Interviewer: What is the target?

Designer: YdaF, a ribosomal N-acetyltransferase from Betaproteobacteria. A nanobody meets it at a site spanning helices, strands and loops, largely through its third binding loop, CDR3. All structures and outcomes here are computed predictions, not measurements.

Interviewer: The target sequence is: MNPILLDFPDEITTKRLIIRCPRSGDGLAMHEAKTESIQQLRQFPASLPWAMHEPTADDAEIFCRQSHADFMSRSNLNMLVFLKETGQFVGASGLHRIDWEIPKFEIGYWCRTSLHGHGLITEAVSALSQFAFEHLKAKRLEIIADDLNTASWRVAEKAGFELEGILKNERSDPDGTLRNTRIYARTA

The starting nanobody is: QVQLVETGGGLVQPGGSLRLSCTASGYTFDNYIDNWVRQAPGKGLEWLSGINLDGRTIYYVDSVKGRFTISRDNAKNTLYLQMNSLQPDDTAVYFCARSENFYFMAFSRVYWGQGTQVTVSS

Computed backbone of the complex, before any changes:
Amino acid sequence: MNPILLDFPDEITTKRLIIRCPRSGDGLAMHEAKTESIQQLRQFPASLPWAMHEPTADDAEIFCRQSHADFMSRSNLNMLVFLKETGQFVGASGLHRIDWEIPKFEIGYWCRTSLHGHGLITEAVSALSQFAFEHLKAKRLEIIADDLNTASWRVAEKAGFELEGILKNERSDPDGTLRNTRIYARTA
Amino acid sequence: QVQLVETGGGLVQPGGSLRLSCTASGYTFDNYIDNWVRQAPGKGLEWLSGINLDGRTIYYVDSVKGRFTISRDNAKNTLYLQMNSLQPDDTAVYFCARSENFYFMAFSRVYWGQGTQVTVSS
Repeated sequence: MNPILLDFPDEITTKRLIIRCPRSGDGLAMHEAKTESIQQLRQFPASLPWAMHEPTADDAEIFCRQSHADFMSRSNLNMLVFLKETGQFVGASGLHRIDWEIPKFEIGYWCRTSLHGHGLITEAVSALSQFAFEHLKAKRLEIIADDLNTASWRVAEKAGFELEGILKNERSDPDGTLRNTRIYARTA
Repeated sequence: QVQLVETGGGLVQPGGSLRLSCTASGYTFDNYIDNWVRQAPGKGLEWLSGINLDGRTIYYVDSVKGRFTISRDNAKNTLYLQMNSLQPDDTAVYFCARSENFYFMAFSRVYWGQGTQVTVSS
């Protein structure tokens, strides 16, 4: 089946969160959150090179509009995370590197720095995982992280993902330093 | 697998200019950003500049803005860095890097060249 014919919600509600497809006008909130968080995101330049560029409001708005189009075309399912009670932007989580024939999805995520430590992104990833199993009929969900990015892979473990392996010497930094990559999955 | 090869490094006097090239070959992402990154002796990586596939989104770090110009020639699959007004603190190994287009949410894969040495001294 062509995935553009699949009907599924573009919004997920949890106890504390609204997780939804980006819209025109979302760029300002995302820009503010990224600007607040940029120093911490820059701790992983080899795996988060997008954080190394100077953030601008226009780039954030372009991302939101492009992500909306990608969501409708089913090529990527990027979503934004908001607090339900206040509407505050929390961060982002989405499904990408999609193989619709299996189907299989990779989950990515980040949380604005001022809202760390409250389990919000774990709540979002758990809800997005359930959405993928129930609505997208996922057979496999993946989270991939640098072995040294402890914050990222602890989210995977708390969301019920199982470590399938650590790929030794899977990447190298430019100076020749070898990096290990963790592969987490949930299957249905 | 994409392979990236940098050329154009060398020794130059202060105030001089160099043009670096990075030629890509092999299979790569459908949508990507090409970057110049440098590492001075004993220092970490400094991401200098990036350019997307169609050339419409270009980034520079403040320390090189106005002196360095990134460009690309898609027909030759080649990335360029024109470096003007070079100073001794520009001495570094310069790498090109090709990364998946940024979706702000994912582990991004990056392919690196082997680097080219730029030395600025009298």

How do they fit together?

Designer: Numbering each chain sequentially, CDR3 reaches target W50, F63, R97 and E170. CDR1 and CDR2 meet target H53, and the framework rests against target P174.

Interviewer: What does the first round, Y103R+F107P in the nanobody, do?

Designer: It is predicted to strengthen binding and becomes the parent sequence, the base for further mutations. In CDR3, R103 trades tyrosine's contact with target F63 for Q66 and a salt bridge to D70. P107 touches less than phenylalanine but keeps target I144 and a backbone hydrogen bond to R97. The charge pair plausibly helps, though neither mutation is isolated.

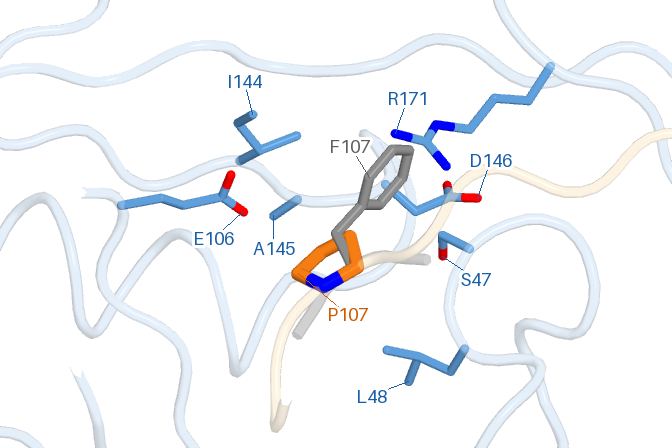
F107P near target S47, I144 and R171, with the old side chain gray, the new one orange and target residues blue. The close-ups each come from a single predicted structure, whose polar contacts are dashed; the description keeps to bonds found in a majority of the models.

Interviewer: And F102L+F104L?

Designer: Predicted binding is about the same, so the parent sequence stays. The smaller L102 lets go of target P49, W50 and H53, while L104 keeps only target H96. Both CDR3 rings appear dispensable.

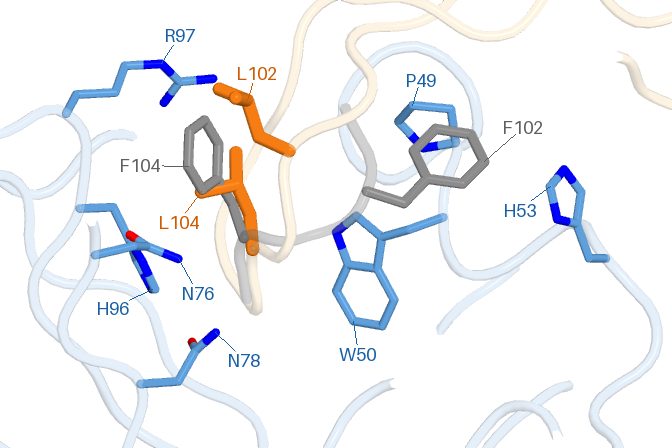
F102L+F104L near target P49, W50, H53 and H96.

Interviewer: What about N35Y+V110I?

Designer: The modelled interaction gets weaker. In CDR1, tyrosine only grazes target H53, where asparagine makes a hydrogen bond. I110 keeps valine's contacts with target A46 and P49, but binder R103 loses its salt bridge. The lost polar contacts may explain it, and either mutation could be responsible.

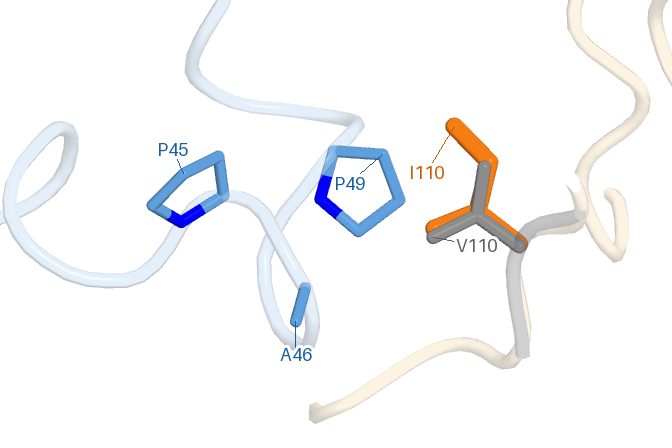
V110I near target P45, A46 and P49.

Interviewer: How does Y59K+S108D fare?

Designer: It is predicted to weaken binding greatly, with no reliable placement of the nanobody. In the parent sequence, CDR2's Y59 lies against target H53 and E54, and CDR3's S108 makes backbone hydrogen bonds to target S47 and R171. This round cannot separate the two new charges.

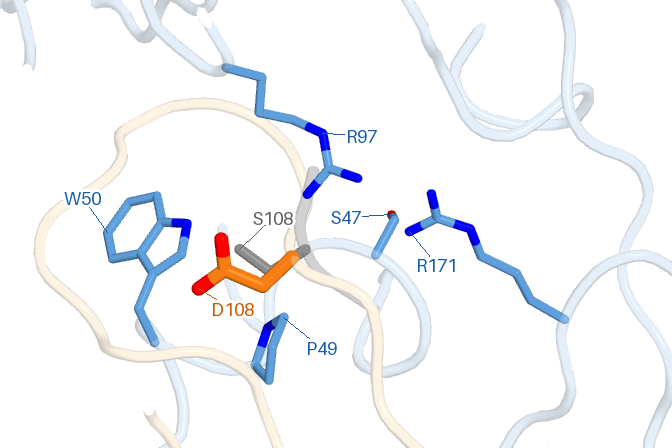
S108D near target S47, P49 and R171.

Interviewer: And N35P?

Designer: The modelled interaction gets far weaker, and the pose is uncertain. Proline cannot reproduce asparagine's hydrogen bond to target H53, and it may also distort the nanobody's backbone.

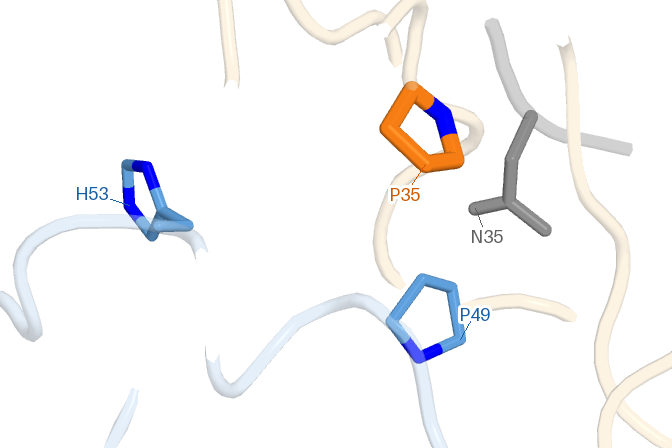
N35P near target P49 and H53.

Interviewer: What happens with Y59F+R109Y?

Designer: Predicted binding is much weaker, leaving no dependable structure to inspect. Phenylalanine lacks the hydroxyl that bonds to the backbone of target E54, and tyrosine cannot replace the salt bridge from CDR3's R109 to target E170. Either loss could matter.

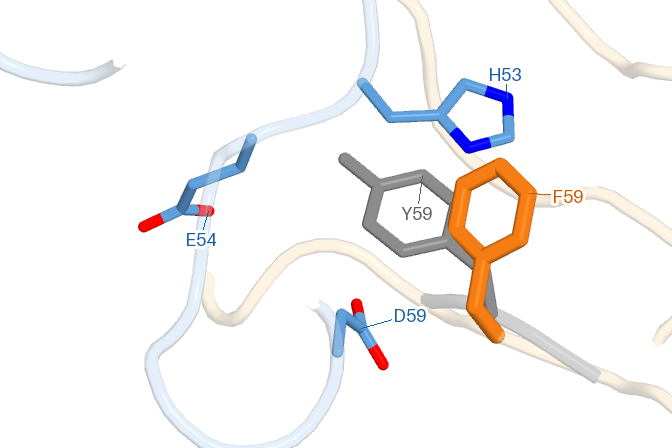
Y59F overlaid on the parent pose, near target H53, E54 and D59.

Interviewer: And M105Y+R109D?

Designer: This pair is predicted to weaken binding sharply, again without a trustworthy pose. Binder M105 normally nestles among target M30, W50, F63 and W110, where a rigid tyrosine may fit poorly. Aspartate at 109 would face the like charge of target E170. Both explanations are inferences.

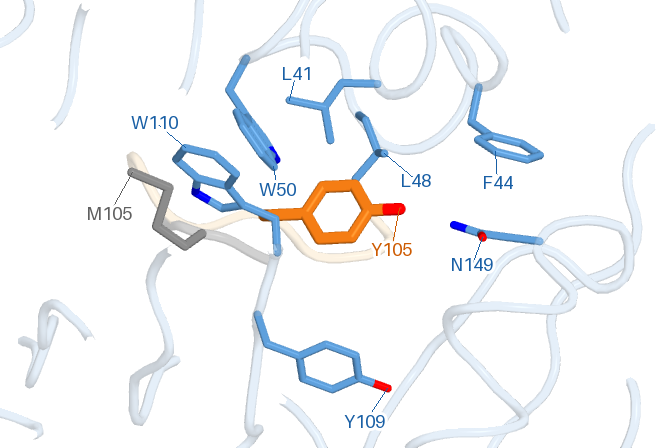
M105Y overlaid on the parent pose, near target L48, W50 and W110.

Interviewer: What does Y59K do alone?

Designer: The modelled interaction gets stronger, making this the parent sequence. Lysine exchanges tyrosine's contacts with target H53 and E54 for a salt bridge to target D59. That points to S108D as the damaging part of the earlier pair.

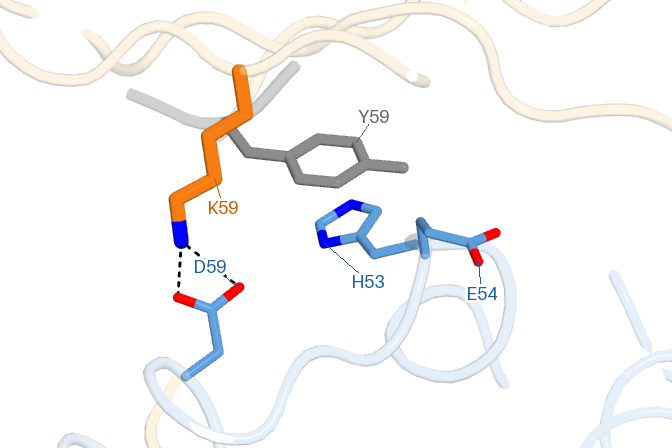
Y59K near target H53, E54 and D59.

Interviewer: And S108Q?

Designer: It is predicted to strengthen binding and is carried forward. Glutamine keeps serine's backbone bonds and its contact with target P49, and also reaches W50. A longer, uncharged side chain seems to fill this spot better.

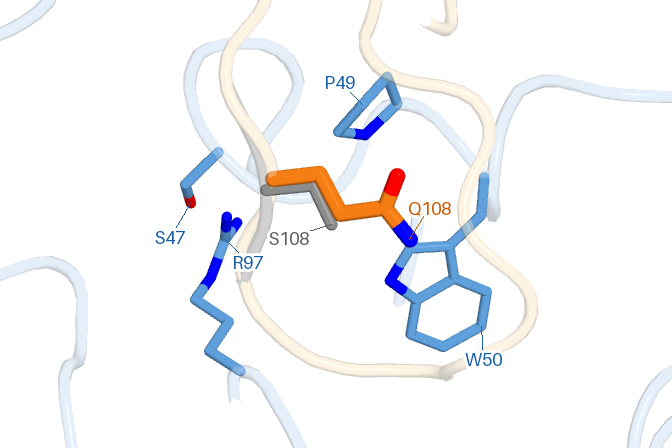
S108Q near target S47, P49 and W50.

Interviewer: What about R103T?

Designer: Predicted binding weakens. Threonine still touches target F63 and Q66, but offers D70 a hydrogen bond in place of a salt bridge, suggesting that the positive charge matters.

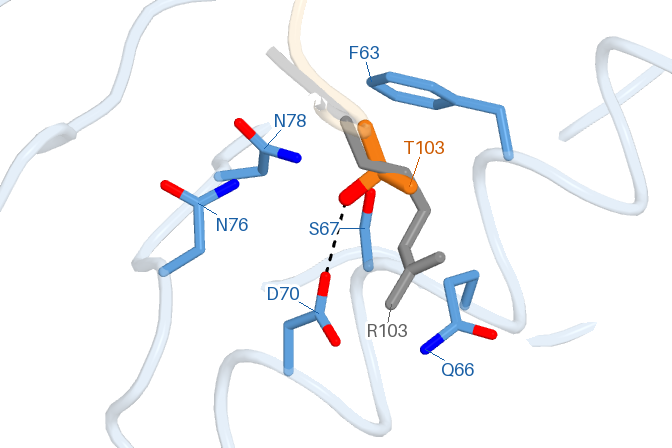
R103T near target F63, Q66 and D70.

Interviewer: How does F104I fare?

Designer: The modelled interaction is essentially unchanged, and F104 stays. Isoleucine holds on to target H96 and gives up R97, apparently at little cost.

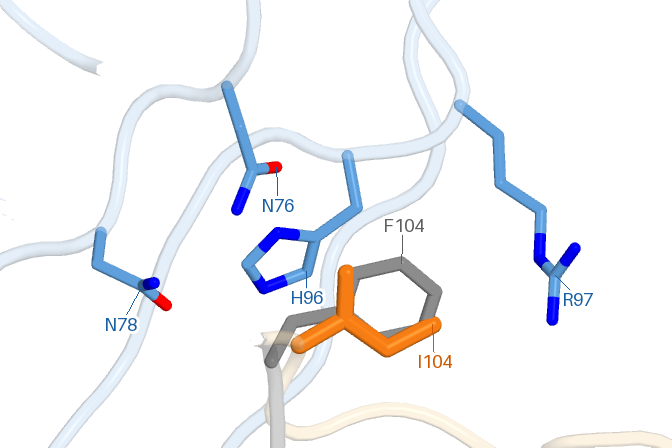
F104I near target H96 and R97.

Interviewer: And Q108V?

Designer: Valine is predicted to weaken binding. It has the same target partners as glutamine, so its own contacts don't explain the result. Some packing is lost elsewhere, including binder P107 against target I144, which may reflect a shifted fit.

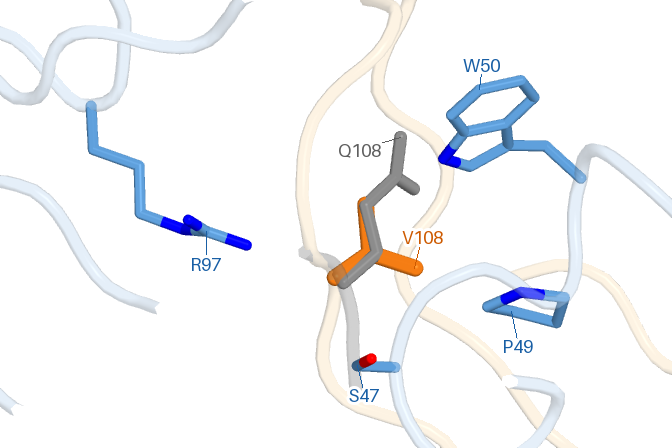
Q108V near target S47, P49 and W50.

Interviewer: What happens with K59Y?

Designer: The modelled interaction gets weaker. The salt bridge to target D59 disappears, and the restored tyrosine finds no lasting partner, which supports a role for lysine's charge.

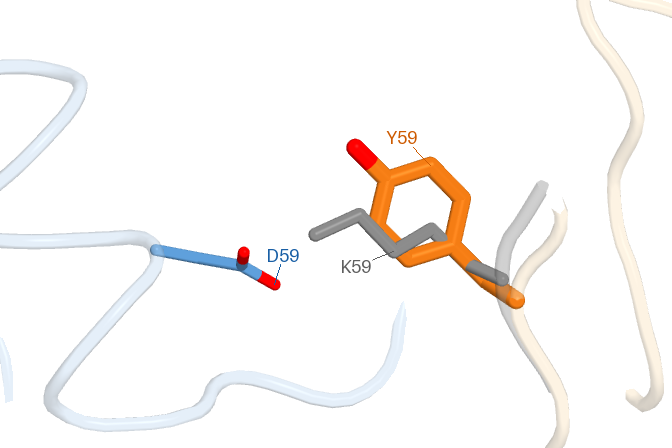
K59Y near target D59.

Interviewer: And R103D?

Designer: Binding is predicted to weaken. Aspartate hydrogen-bonds to target H96 but abandons F63, Q66 and D70, plausibly because the two acids repel. Binder M105 also slips away from target W50 and W110.

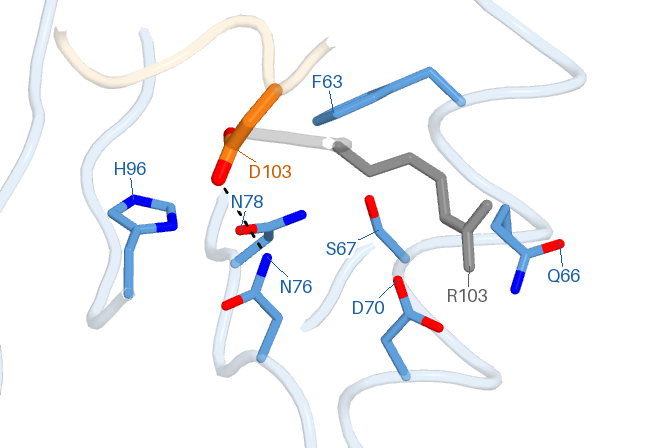
R103D near target Q66, D70 and H96.

Interviewer: What does R109Y do alone?

Designer: The modelled interaction gets far weaker, with no convincing pose. Arginine's salt bridge to target E170 seems important despite the positive target R171 nearby. This mutation could account for the Y59F+R109Y result, though the parent sequence differs.

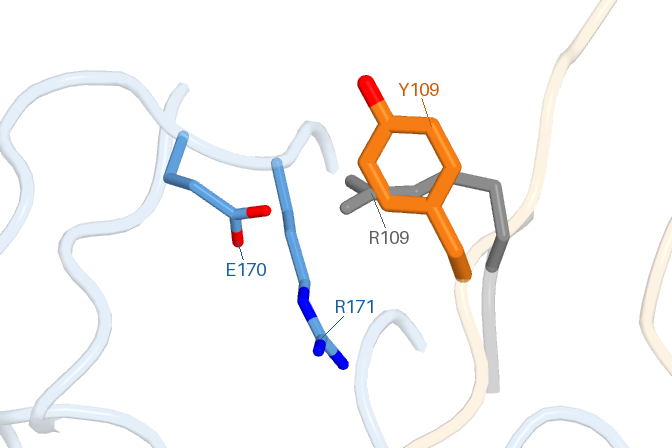
R109Y near target E170 and R171.

Interviewer: And F104Q?

Designer: Predicted binding holds about level, so the parent sequence stays. Glutamine, like leucine and isoleucine, keeps target H96 and loses R97. This position appears to accept polar as well as hydrophobic side chains.

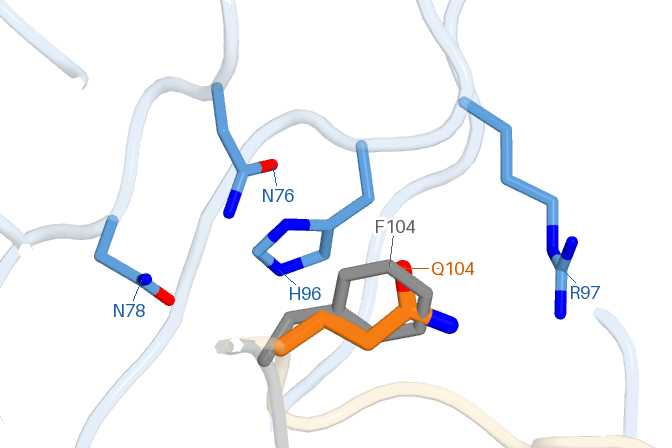
F104Q near target H96 and R97.

Interviewer: Which design ranks best overall?

Designer: The one carrying Y59K+R103's arginine, P107 and Q108, that is, Y59K+Y103R+F107P+S108Q. Its predicted binding is far stronger than the starting nanobody's, with moderate confidence in the modelled interface.

Its sequence is: QVQLVETGGGLVQPGGSLRLSCTASGYTFDNYIDNWVRQAPGKGLEWLSGINLDGRTIKYVDSVKGRFTISRDNAKNTLYLQMNSLQPDDTAVYFCARSENFRFMAPQRVYWGQGTQVTVSS

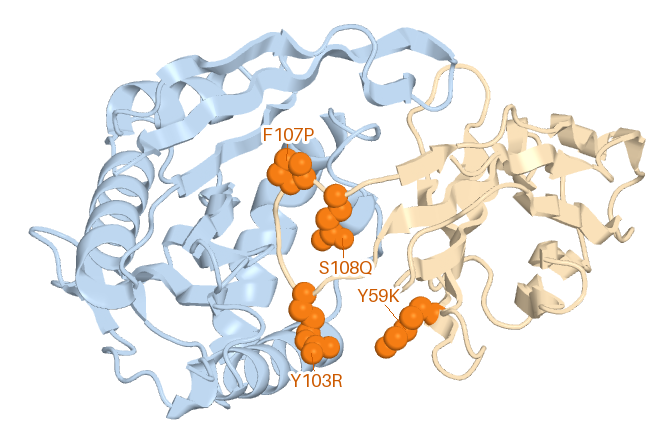
The whole final complex, with the target pale blue, the binder pale orange and side chains that differ from the start as orange spheres.

Interviewer: What does this target want from a binder?

Designer: The predictions favor positive side chains facing its acids: binder K59 with target D59, R103 with target D70, and especially R109 with target E170. They also favor asparagine at binder position 35, bonding to target H53, and glutamine at 108, against target P49 and W50. Binder M105 sits in a largely hydrophobic patch and P107 against target I144, though neither is tested alone. Position 104 is tolerant, and 102 seems not to need its ring.

They argue against removing or reversing those positive charges, against proline at 35, and against valine or, probably, aspartate at 108.